Antibody variants against an Enterococcus FeS cluster biogenesis protein

The target was an FeS cluster biogenesis domain-containing protein from Enterococcus, possibly just one domain of it: MKLTLTPEAIEKLQTKMQKGDYILLDYEDATGPFVDSAASCQLYPSFRFLFVPGDFDQEKLAVYDHVHETPLGKVYMKSRSEMLLDEDVRVVVEPVYHALQLRSDSGILANNIEVRRINPADYEGKTNTTPGTC

The starting binder was an antibody Fv with a heavy chain (HC) and a light chain (LC): VH: QVQLVQSGAEVKKPGASVKVSCKASGYTFTNSYIHWVRQAPGQGLEWMGYIIVKSGDTKYAQNFQDRVTMTRDTSISTAYMELSRLRSDDTAVYYCARVGLRFSSHPRLDYWGQGTTVTVSS VL: DIVMSQSPSSLSASVGDRVTITCKSSQSLFNSNYNKNFLAWYQQKPGKSPKLLIYWASSRASGVPDRFSGSGSGTDFTLTISSLQPEDFATYYCQQLYILITFGQGTKLEIK

The site centered on a target loop bearing L43 and Y44, with residues from both antibody chains gathered around it. HC CDR2 lay against the target's helical R80, M83 and L84, while HC CDR3 and LC CDR1 reached loop residues such as D86, L109 and N112. Numbering runs sequentially along each chain, and residues without an HC or LC label belong to the target.

Each step was compared with the reference, meaning the best design up to that point. All structures and outcomes here were predicted by computer, and none was measured.

Step 1 swapped S to L at HC position 55 and was computed to be favorable. The serine had touched only M83, whereas the leucine lay against R80, M83 and L84. A larger nonpolar side chain probably covered this greasy stretch of helix better. The variant became the reference.

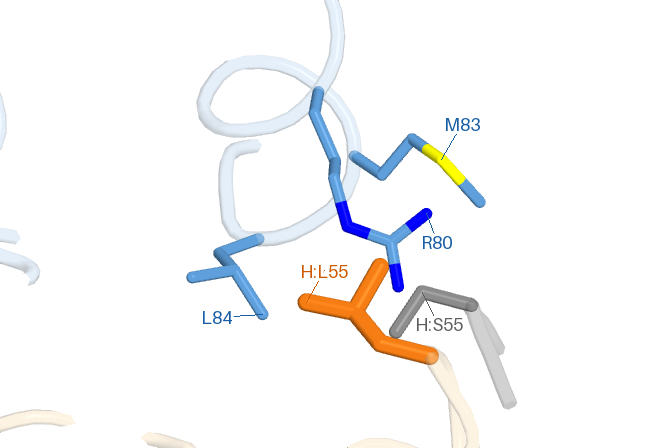
S to L at HC position 55 beside target R80, M83 and L84, with the old side chain gray, the new one orange and target residues blue. Here and below, any dashes link polar atoms that lie close in one sampled model; the discussion ignores those that don't recur across predictions.

Step 2 paired F to H at HC position 103 with N to Y at LC position 33, and the computed result was unfavorable. The phenylalanine had rested on I108, L109 and N111, but the more polar histidine kept only N111. The tyrosine met S46 and N112 without the asparagine's hydrogen bonds to S46, N111 and N112. Either loss could have mattered, and neither swap was kept.

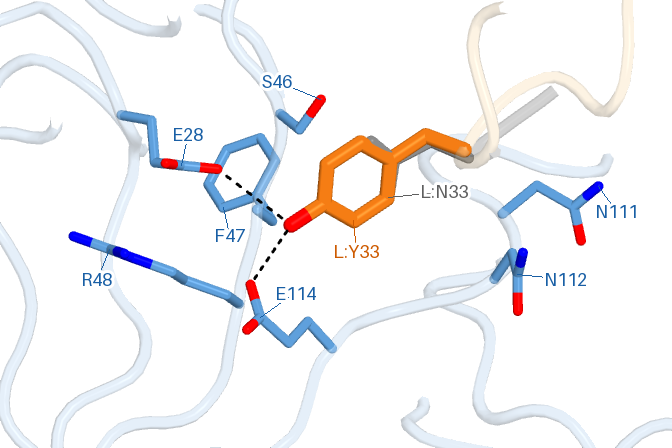
N to Y at LC position 33, near target residues including S46, N111 and N112.

In step 3, L to S at HC position 55 and D to N at HC position 57 were computed to be strongly unfavorable. The variant could not be placed reliably on the target, so its contacts were unknown. It plausibly suffered from giving up both the leucine's helix packing and the charge behind the aspartate's salt bridge with R80. The reference stood.

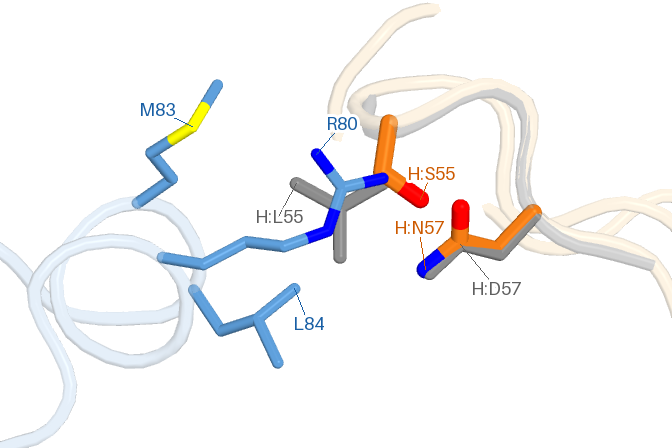
L to S at HC position 55 and D to N at HC position 57, overlaid on the earlier pose with target R80, M83 and L84.

Step 4 brought S to V at HC position 104 and L to T at LC position 97, a pair computed to be favorable. The serine had made no consistent contact, while the valine settled against Y44. The threonine only grazed L43, where the leucine had packed.

The antibody also shifted. HC H35 and HC Y50 gained contact with Y44, HC D57 drew near the similarly charged D29, and hydrogen bonds from LC CDR1 to S46, N111 and N112 disappeared. Better enclosure of the Y44 ring may have outweighed those costs, though neither swap was tested alone. Both entered the reference.

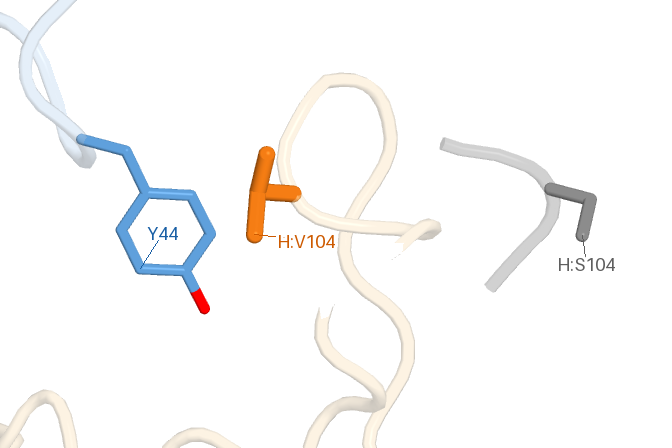
S to V at HC position 104 beside target Y44, with the old binder overlaid on the new pose.

For step 5, L to V at HC position 101 and R to G at HC position 102, the prediction was strongly unfavorable. The leucine had merely brushed L84, but the arginine had formed a salt bridge with D86, hydrogen bonded to the L84 backbone and leaned on L109. Neither replacement held a lasting contact. The arginine looked like the greater loss, and the pair was dropped.

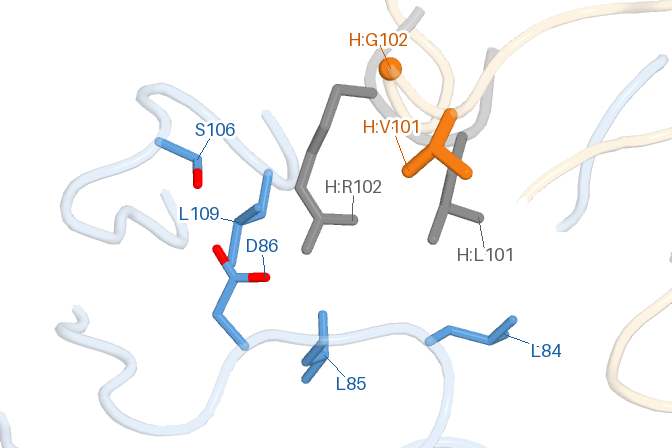
L to V at HC position 101 and R to G at HC position 102, near target L84, D86 and L109.

Step 6, Y to F at HC position 50, was computed to be strongly unfavorable. The ring still sat against L43 and Y44, but without the hydroxyl it could not hydrogen bond to the L43 backbone. LC L100 also lost its contact with C41. The missing bond had probably helped hold the target loop in register, and the tyrosine stayed.

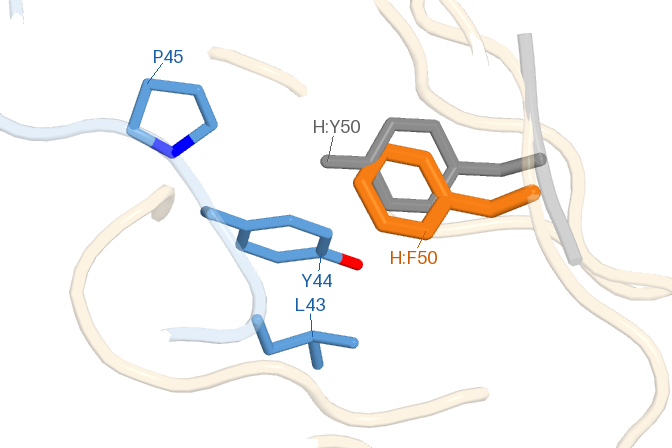
Y to F at HC position 50, with target L43, Y44 and P45.

Step 7 combined I to V at HC position 52 with L to F at LC position 100, for a strongly unfavorable computed outcome. The isoleucine had lightly touched Y27 and L84, and the leucine had rested on C41. No dependable arrangement emerged for the variant, so contacts could not explain the drop. Both swaps were discarded.

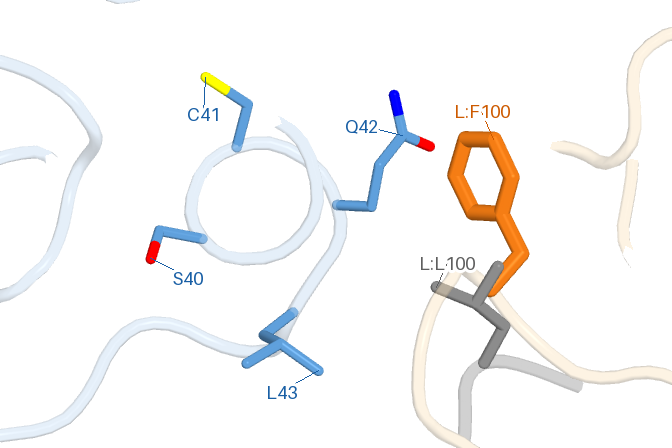
L to F at LC position 100, beside target S40 through L43.

L to G at LC position 100, in step 8, was computed to be unfavorable. The glycine only skimmed C41 and L43, and LC I99 lost touch with C134. New packing by HC L101 on L84 and LC T97 on L43 apparently did not make up for removing the side chain against C41. The leucine remained.

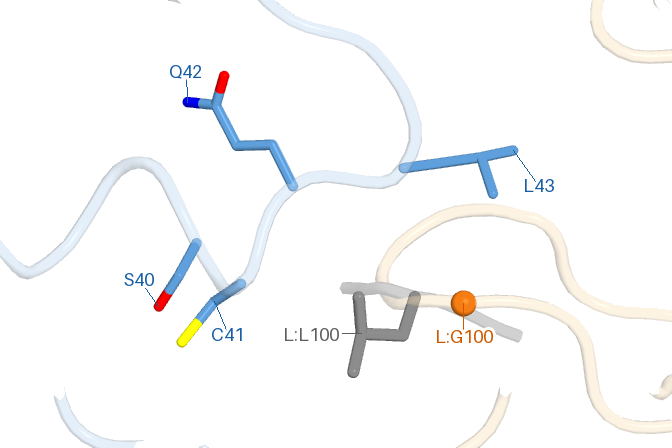
L to G at LC position 100, beside target S40 through L43.

Step 9 swapped N to L at LC position 33 and was computed to be about neutral. Both side chains lay against N112, and the leucine added a hydrogen bond to it through its own backbone. A polar side chain seemed dispensable here in this pose, but the reference was unchanged.

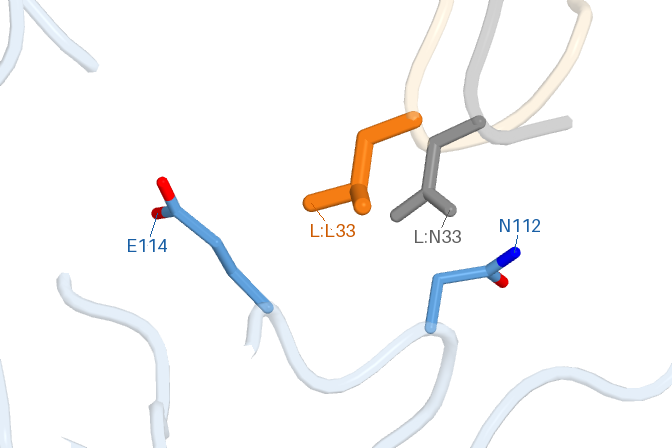
N to L at LC position 33 near target N112 and E114, with the old binder overlaid on the new pose.

In step 10, S to T at LC position 32 and L to W at LC position 100 drew an unfavorable prediction. The threonine lost the serine's faint contact with Y97. The tryptophan traded the leucine's packing on C41 for glancing contacts with S40, C41, L43 and C134, suggesting a poor fit for the bulky ring. Although LC N33 gained hydrogen bonds to N111 and N112, the pair was set aside.

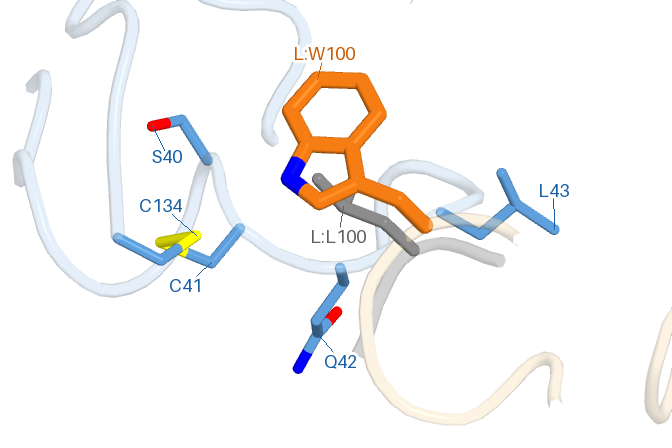
L to W at LC position 100, with target S40 through L43 and C134.

Step 11 joined I to L at HC position 52 with Y to K at LC position 98 and was computed to be favorable. Where the isoleucine had grazed Y27 and L84, the leucine packed against L84, perhaps because its branch lies farther from the backbone. The lysine just reached C41, while the tyrosine had lacked a regular partner. Their contributions could not be separated, and both passed into the reference.

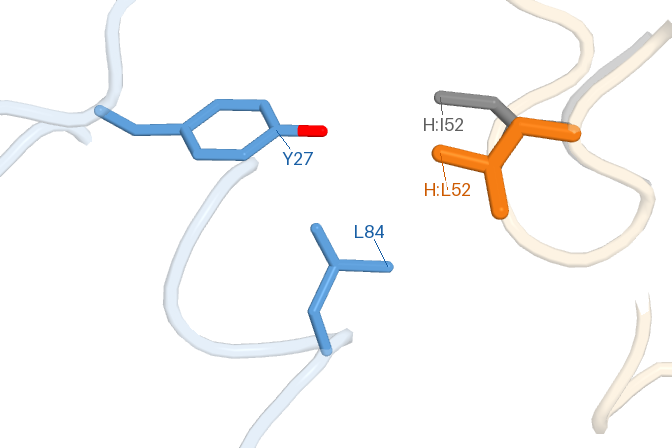
I to L at HC position 52, with target Y27 and L84.

Step 12, D to Q at HC position 57 plus L to I at LC position 100, came out unfavorable in the computation. The glutamine replaced a like-charge approach to D29 with a hydrogen bond, but surrendered the R80 salt bridge. The isoleucine preserved the leucine's packing and backbone hydrogen bond with C41. That made the lost salt bridge the likelier cause, and the reference held.

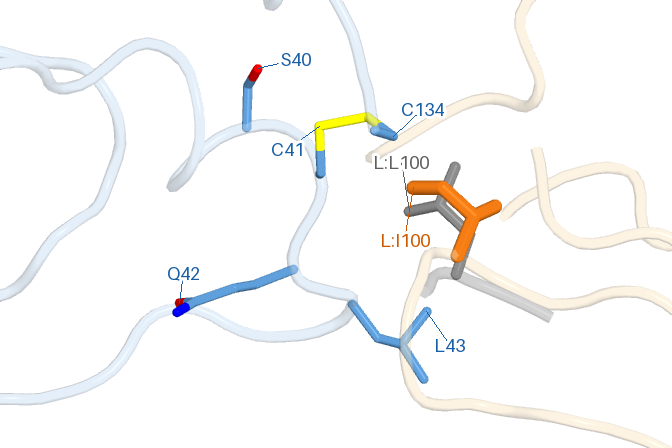
L to I at LC position 100, with target S40 through L43 and C134.

Step 13 introduced K to E at HC position 54 and L to E at HC position 55, together computed to be strongly unfavorable. The original residues had covered M83 and L84, with the leucine also engaging R80. The variant had no trustworthy placement, but added negative charges would be expected to sit poorly on that nonpolar patch. Neither was retained.

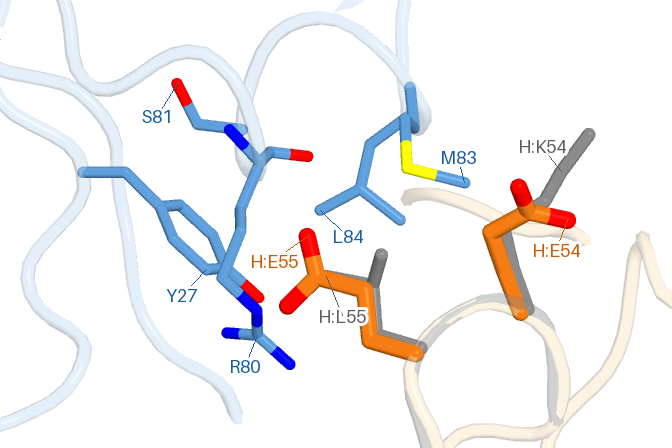
K to E at HC position 54 and L to E at HC position 55, overlaid on the earlier pose near target R80, M83 and L84.

With Y to M at HC position 50 and L to I at HC position 55, step 14 was computed to be strongly unfavorable. The methionine still touched L43 but lost the hydrogen bond to its backbone and the contact with Y44. The isoleucine kept L84 while letting go of R80 and M83. The antibody shifted, pulling HC H35 off L43 and both HC L52 and HC K54 off L84. New contacts, including a salt bridge from HC K54 to D86, apparently could not compensate, and the swaps were dropped.

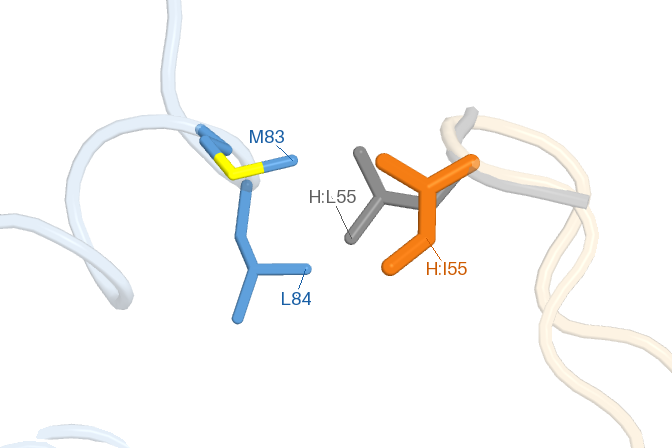
L to I at HC position 55 near target M83 and L84, with the old binder overlaid on the new pose.

The best design overall came from step 11 and was computed to be far more favorable than the start: VH: QVQLVQSGAEVKKPGASVKVSCKASGYTFTNSYIHWVRQAPGQGLEWMGYILVKLGDTKYAQNFQDRVTMTRDTSISTAYMELSRLRSDDTAVYYCARVGLRFVSHPRLDYWGQGTTVTVSS VL: DIVMSQSPSSLSASVGDRVTITCKSSQSLFNSNYNKNFLAWYQQKPGKSPKLLIYWASSRASGVPDRFSGSGSGTDFTLTISSLQPEDFATYYCQQTKILITFGQGTKLEIK

It differed by carrying HC L52, HC L55, HC V104, LC T97 and LC K98, and its interface was predicted with confidence.

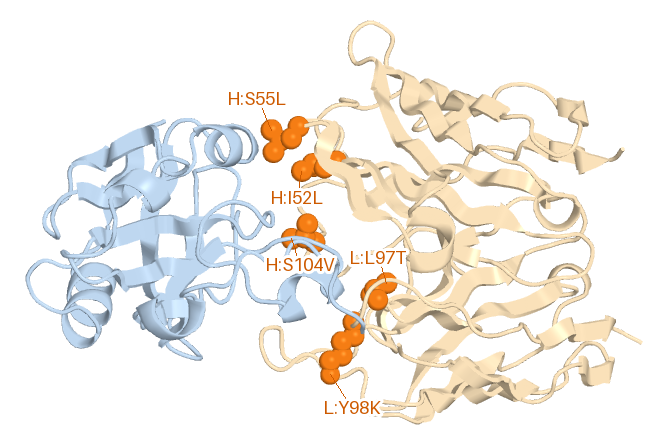
The whole final complex, with the target pale blue, the binder pale orange and side chains that differ from the start as orange spheres.

Taken together, the predictions favored aromatic and nonpolar side chains around target L43 and Y44, supplied by HC Y33, HC H35, HC W47, HC V99, HC V104, HC P107 and LC I101. The clearest single preference was tyrosine at HC position 50, whose hydroxyl reached the L43 backbone. Leucine suited HC position 55 on the M83 and L84 patch, LC position 100 against C41, and probably HC position 52. Paired swaps also supported complementary charges, with HC D57 facing R80 and HC R102 facing D86.

The predictions argued against removing that hydroxyl or those charges, and against putting acids over the nonpolar helix patch. At LC position 100 they disfavored glycine and, on the weaker evidence of paired swaps, bulky aromatic rings.